Designing a minibinder against an Actinomycetota deaminase

The starting design is a small helical protein that sits against a deaminase from Actinomycetota, mainly through its third and fourth helices.

Target sequence: MPFIRAWRYDVSQPVAHYSASYRAGDLLFVSGQLGLADGSLVEGVELQTAQALTNAQGVLMDHGLTLADVVKCTVFMTDIENFSTINSVYADAFGEHRPSRSAIAVKALPLGGLVEIEAIAHISSP

Starting binder: MEHLSEEEVEKYIENPDALKKLIDPHGFKQVERLIKQYKGAKNKLLKRALMKLLAQWIYKLIKRNQ

The predicted pose of the binder on its target:
Amino acid sequence: MPFIRAWRYDVSQPVAHYSASYRAGDLLFVSGQLGLADGSLVEGVELQTAQALTNAQGVLMDHGLTLADVVKCTVFMTDIENFSTINSVYADAFGEHRPSRSAIAVKALPLGGLVEIEAIAHISSP
Amino acid sequence: MEHLSEEEVEKYIENPDALKKLIDPHGFKQVERLIKQYKGAKNKLLKRALMKLLAQWIYKLIKRNQ
Repeated sequence: MPFIRAWRYDVSQPVAHYSASYRAGDLLFVSGQLGLADGSLVEGVELQTAQALTNAQGVLMDHGLTLADVVKCTVFMTDIENFSTINSVYADAFGEHRPSRSAIAVKALPLGGLVEIEAIAHISSP
Repeated sequence: MEHLSEEEVEKYIENPDALKKLIDPHGFKQVERLIKQYKGAKNKLLKRALMKLLAQWIYKLIKRNQ
């Protein structure tokens, strides 16, 4: 039984006082995801972006959703010079789906992260 | 064995309909979307992360239906 717990242990078991996601009516709010795998940040902004997006998709799938259901993303980065690299991976992940988006540079992210991605998804299933 | 091998996942990527008998319709829709993402992804690091997610989720869904 370590399959799900081991793979998502650090993503779904926060030390801080918050949930991985929160449903409000027809919306699911997905907490910001860092590029964590197996309890630590992966190396470099490109891999961190890919990992953060797949971590977010894992949270969405726990609720019967995928990235295709996302209506808003907010992309946080610690260096605006990384935006093109982040955007390349982000665009690849979303494909033809183009949710609304904010992208901003901030002073710092938790754990020394280079990128953090939060999402809001629409729940359309009955 | 908490996830499928990459060979097993690749089999389902090539023939997703084989999953229809093994998992529920809602789970199948989720996996089908994830397979489409995997096929469309060009970034090697993203494809690797999606492969891992596929391996875990298909396994989970099959076990849930057994």

The binder's helix 3 lies along the target's Met61 and the loop from Gly64 to Thr66, while helix 4 runs across the target's Ala50, Thr54 and Met61. The binder loop between them reaches the target's Asp92. All structures and binding effects here are computed estimates that only experiments could confirm. Each variant is built on and compared with the template, meaning the best design so far.

1. Would you expect K42P/L53T to loosen the binder's hold? Its Lys42 makes a backbone hydrogen bond to the target's Asp92, and its Leu53 rests on the target's Trp7, Gln57 and Met61. Yes, the predicted hold is far looser, and no reliable pose emerges. Proline lacks a backbone NH and threonine offers less nonpolar surface, so either could be responsible.

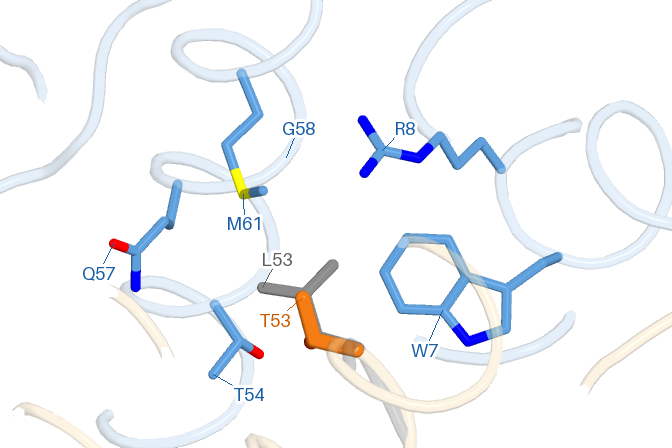
L53T, overlaid on the earlier pose near target Trp7, Gln57 and Met61, with the old side chain gray, the new one orange and target residues blue. The close-ups each come from a single predicted structure, whose polar contacts are dashed; the discussion ignores those that don't recur across predictions.

2. Is L46T tolerated without loss of affinity? Leu46, in binder helix 4, nestles against the target's Ala50, Asp92 and Ala93. No, predicted affinity falls, and the binder's placement becomes uncertain. The shorter, more polar threonine probably cannot fill the space between these target helices.

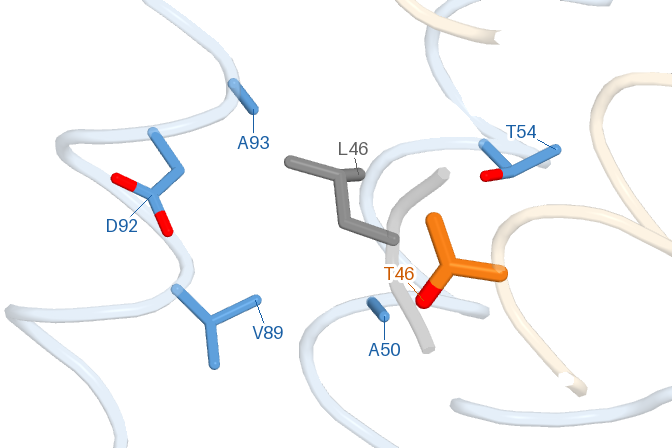
L46T beside target Ala50, Asp92 and Ala93.

3. Does the binder bind better with Q37F? Its Gln37, in helix 3, hydrogen-bonds to the target's Gln57 and the backbone of Ala93. No, predicted binding is about the same. The ring settles against the target's Leu67, Ala68 and Ala93, perhaps making up in packing what it loses in hydrogen bonds. The starting design remains the template.

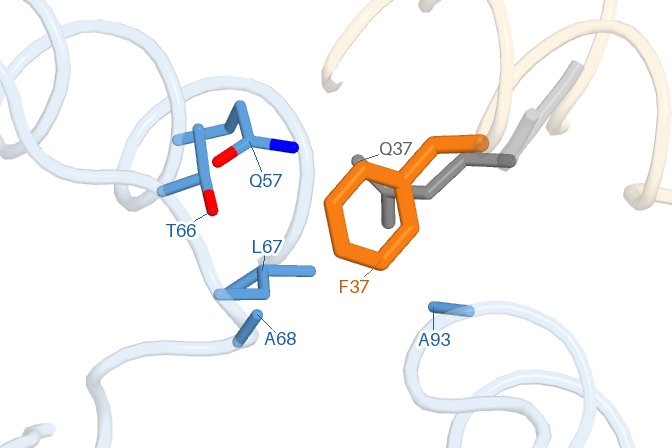
Q37F among target Gln57, Leu67, Ala68 and Ala93.

4. Weaker or stronger: the binder with A49E/K52H? In its helix 4, Ala49 touches the target's Thr54 and Lys52 only grazes the target's Trp7. Neither, according to the prediction. Glu49 still meets Thr54, and His52 finds no lasting partner. Little changes at the interface, and neither mutation is kept.

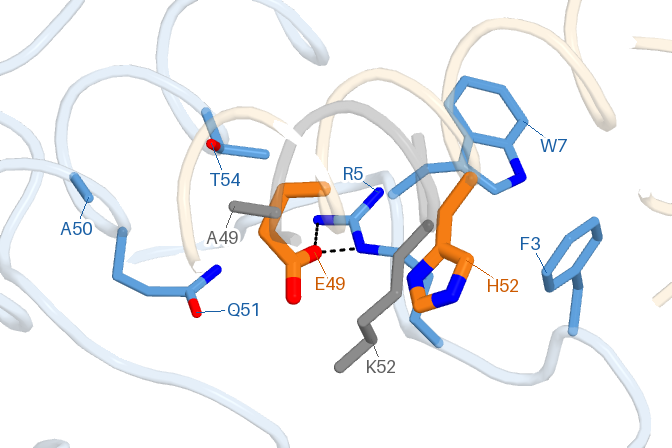
A49E/K52H near target Trp7, Ala50 and Thr54.

5. Would you expect Q30L/L45V to loosen the hold? Gln30, in binder helix 3, hydrogen-bonds to the backbone of the target's Met61 and Leu65 and touches Gly64 and Thr66. Leu45, in binder helix 4, lies on the target's Glu46 and Leu47. No, the modelled hold is far tighter, and this becomes the template. The binder shifts: Leu30 lies against the target's Gly64 and Leu65, Val45 keeps the same partners, and Ala49 reaches the target's Ala50. Nonpolar packing may seat the helices better, though the credit cannot be divided between the mutations.

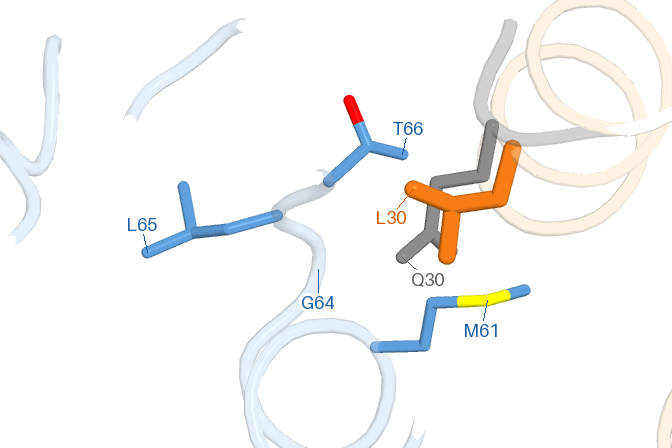
Q30L beside target Met61, Gly64, Leu65 and Thr66.

6. Is L30F/V45E tolerated without loss of affinity? It replaces the binder residues just installed against the target's Gly64 and Leu65 and its Glu46 and Leu47. No, computed affinity drops sharply, with no dependable pose. The ring may be too bulky for the target loop, or the new glutamate may be repelled by the target's Glu46.

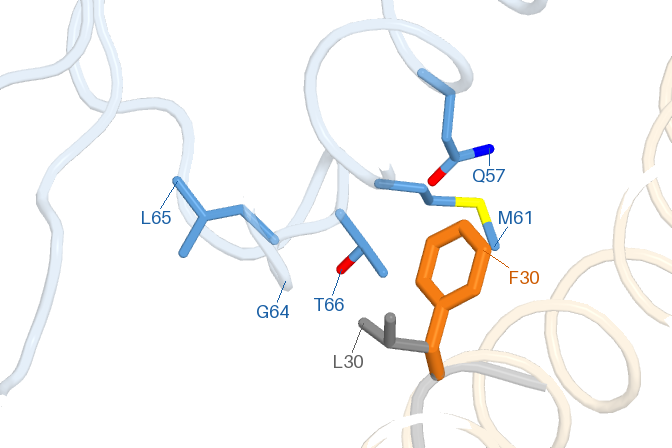
L30F, overlaid on the earlier pose near target Met61, Gly64 and Leu65.

7. Does the binder bind better with N43S? Its loop residue Asn43 hydrogen-bonds to the target's Glu46 and, through its backbone, to Asp92. No, binding is predicted to stay about level. Serine keeps the backbone bond and gives up the one to Glu46, which therefore seems dispensable. The template stays as it is.

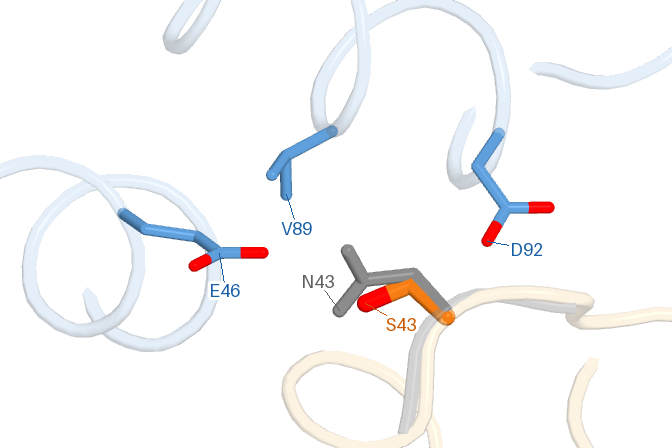
N43S near target Glu46 and Asp92.

8. Weaker or stronger: the binder with L50A? Its Leu50, in helix 4, leans on the target's Thr54. Weaker, by prediction. Alanine no longer reaches the target, and although neighboring contacts rearrange, the binder's Gln37 loses its bond to the target's Ala93. Leucine's length probably helps support this part of the interface.

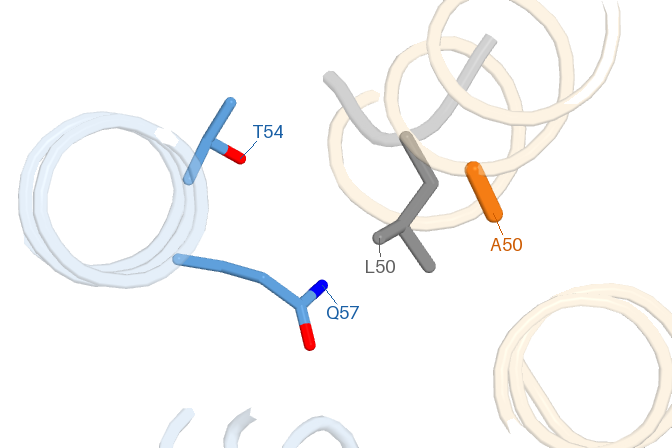
L50A near target Thr54 and Gln57.

9. Would you expect L46R/W57M to loosen the hold? The binder's Leu46 sits against the target's Ala50, Asp92 and Ala93, and its Trp57, farther along helix 4, covers the target's Met61 and Asp62. Yes, the computed hold is much looser, and no convincing pose is found. Burying a long, charged arginine is a plausible cause, but losing the aromatic ring may also matter.

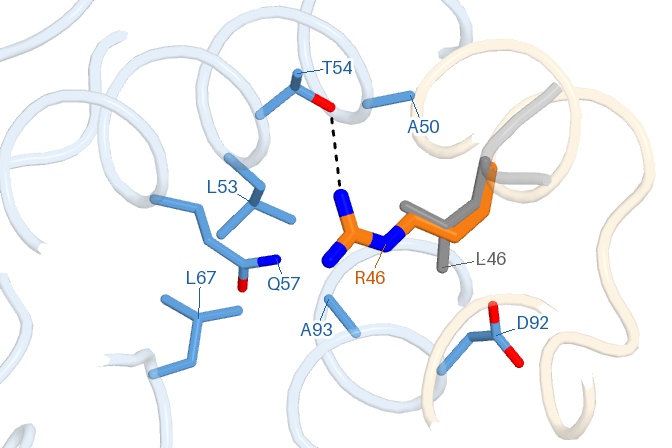
L46R among target Ala50, Thr54, Asp92 and Ala93.

10. Is Q37E/L46F tolerated without loss of affinity? The binder's Gln37 bonds to the target's Gln57 and Ala93, close to where its Leu46 meets Ala50, Asp92 and Ala93. No, much of the predicted affinity is lost. Glu37 keeps the bond to Gln57 but not to Ala93, probably because a carboxylate cannot donate to a backbone carbonyl. Phe46 trades the target's Asp92 for Thr54 and may be too large. Either mutation could account for the loss.

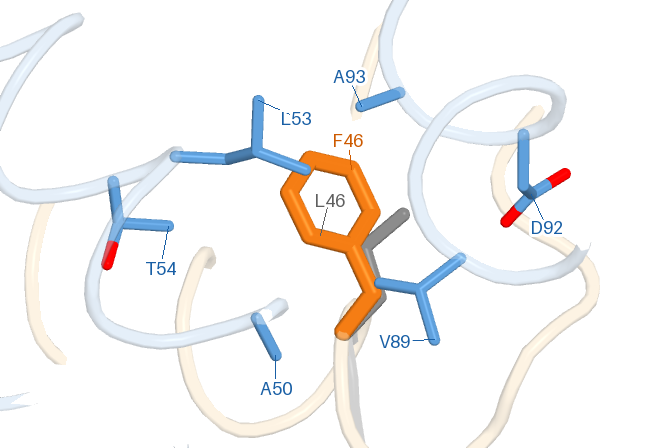
L46F among target Ala50, Thr54, Asp92 and Ala93.

11. Does the binder bind better with Q37W/W57N? This replaces the glutamine bonded to the target's Gln57 and Ala93 and the tryptophan over its Met61 and Asp62. No, it is modelled to bind far worse, without a trustworthy pose. Tryptophan may overfill a site that accepted phenylalanine, while the small, polar asparagine may leave the target's Met61 exposed.

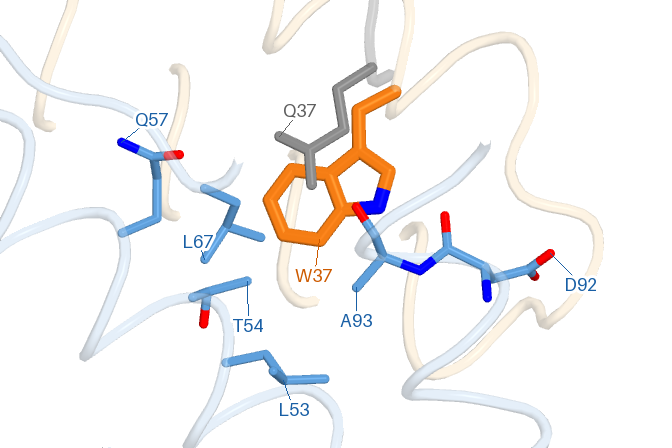
Q37W near target Gln57, Leu67 and Ala93.

12. Weaker or stronger: the binder with L34V? Its Leu34, in helix 3, touches the target's Met61. Stronger, the prediction says, and this becomes the template. Valine holds the same contact, and the binder's Leu53 regains its earlier contact with Met61. The shorter side chain may let both helices close around the methionine.

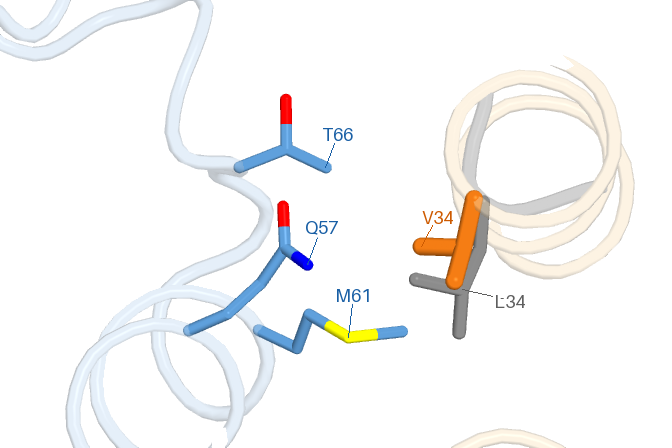
L34V beside target Gln57, Met61 and Thr66.

13. Would you expect N43S/W57F to loosen the hold? The binder's Asn43 bonds to the target's Glu46 and Asp92, and its Trp57 spans the target's Met61 and Asp62. No, the hold is predicted to tighten, and both mutations join the template. Ser43 keeps the backbone bond to Asp92, and Phe57 rests on Met61 alone. The binder's Leu30 now also reaches Met61, its Leu53 meets Thr54, and its Lys52 hydrogen-bonds to the target's Gln51. Since N43S alone made little difference on an earlier template, the more compact ring is the likelier source of the gain.

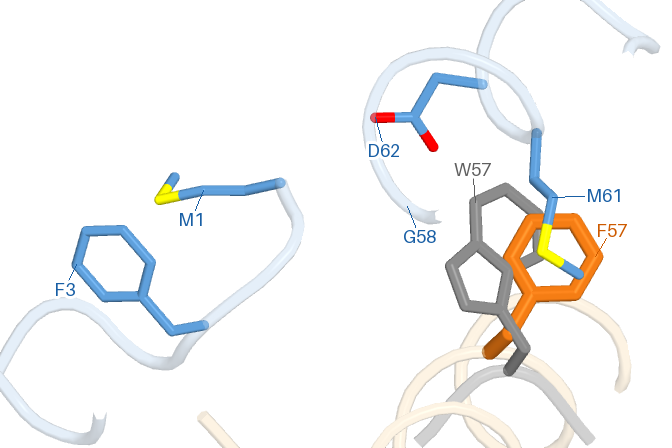
W57F near target Gly58, Met61 and Asp62.

14. Is L30H tolerated without loss of affinity? The binder's Leu30 now lies against the target's Met61, Gly64 and Leu65. No, predicted affinity falls steeply. Histidine hydrogen-bonds to the backbone of Gly64 and touches Thr66, but leaves Met61 and Leu65, and the binder's Lys52 loses its bond to the target's Gln51. Nonpolar packing appears to be worth more here than a hydrogen bond.

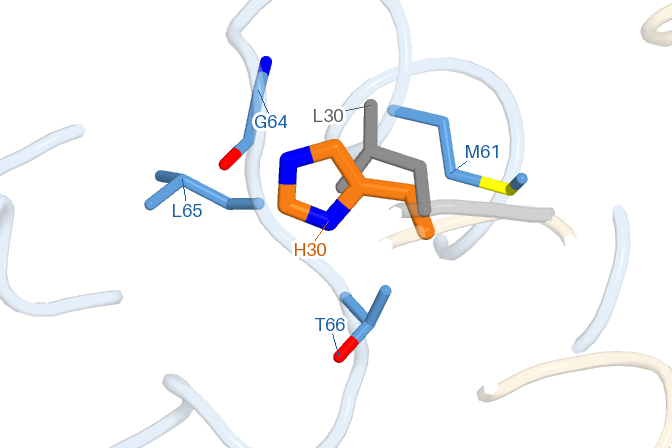
L30H beside target Met61, Gly64, Leu65 and Thr66.

15. Does the binder bind better with V31I/K36D? Neither Val31 nor Lys36, both in its helix 3, stays in contact with the target. No, computed binding is much the same. Ile31 just brushes the target's Met61 and Asp36 finds no partner, so both seem peripheral. Neither is kept.

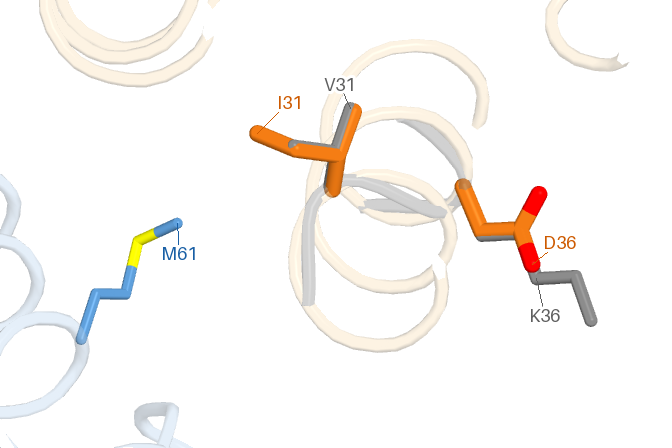
V31I/K36D, shown with target Met61.

16. Weaker or stronger: the binder with S5P/V31I? Ser5, in a loop near the binder's N-terminus, has no lasting target contact, and nor does Val31. Neither: predicted binding barely moves. Pro5 stays clear of the target and Ile31 again skims its Met61. The bond from binder Lys52 to target Gln51 disappears without evident cost, suggesting it is minor. The template is unchanged.

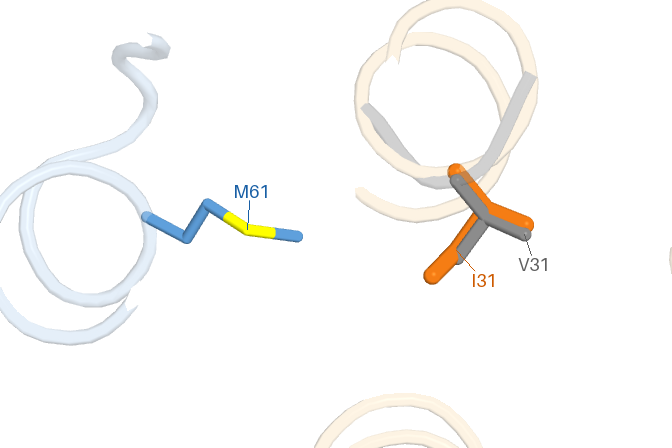
V31I near target Met61.

17. Would you expect H3A/N15K to loosen the hold? His3 and Asn15 lie in binder loops, and neither has a persistent target contact in this template. No, the modelled hold is essentially unchanged. The replacements make no lasting contact either, which probably explains the result, and they are not carried forward.

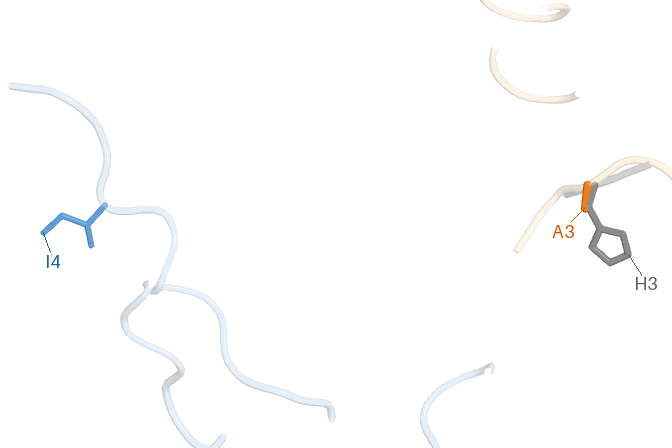
H3A near target Ile4.

The best design is variant 13, which carries Q30L/L34V/N43S/L45V/W57F. It has a confidently modelled interface and is predicted to bind far better than the starting design.

Final binder: MEHLSEEEVEKYIENPDALKKLIDPHGFKLVERVIKQYKGAKSKVLKRALMKLLAQFIYKLIKRNQ

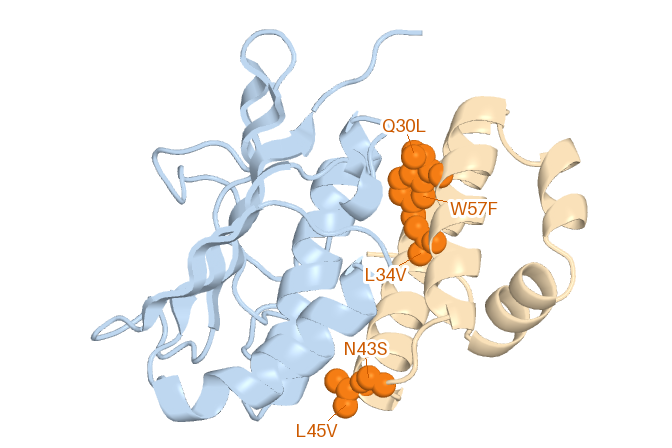
The final complex, with the target pale blue, the binder pale orange and the side chains that differ from the start as orange spheres.

What does this target want from a binder? The predictions favor a close-fitting nonpolar cluster around its Met61, made from the binder's Leu30, Val34, Leu53 and Phe57. Size seems to matter as well as chemistry: valine is preferred to leucine at 34, and phenylalanine probably to tryptophan at 57. Along helix 4, they favor leucine at 46 against the target's Asp92 and Ala93, and leucine at 50 against Thr54. Val45, over the target's Glu46 and Leu47, belongs to the best design but is never tested alone.

Polar contacts frame this core. The binder's backbone at 42 and 43 bonds to the target's Asp92, and its Gln37 to Gln57 and Ala93, although phenylalanine does about as well at 37. The binder's Arg33 and Lys60 form salt bridges with the target's Asp69 and Asp62, but no variant probes their value.

The predictions argue most directly against histidine at binder position 30, threonine at 46 and alanine at 50. Paired mutations also counsel caution, less conclusively, with a bulky ring at 30 or 46, tryptophan at 37, charge at 37, 45 or 46, proline at 42, threonine at 53 and a nonaromatic residue at 57. The changes tried away from the interface bring no predicted gain.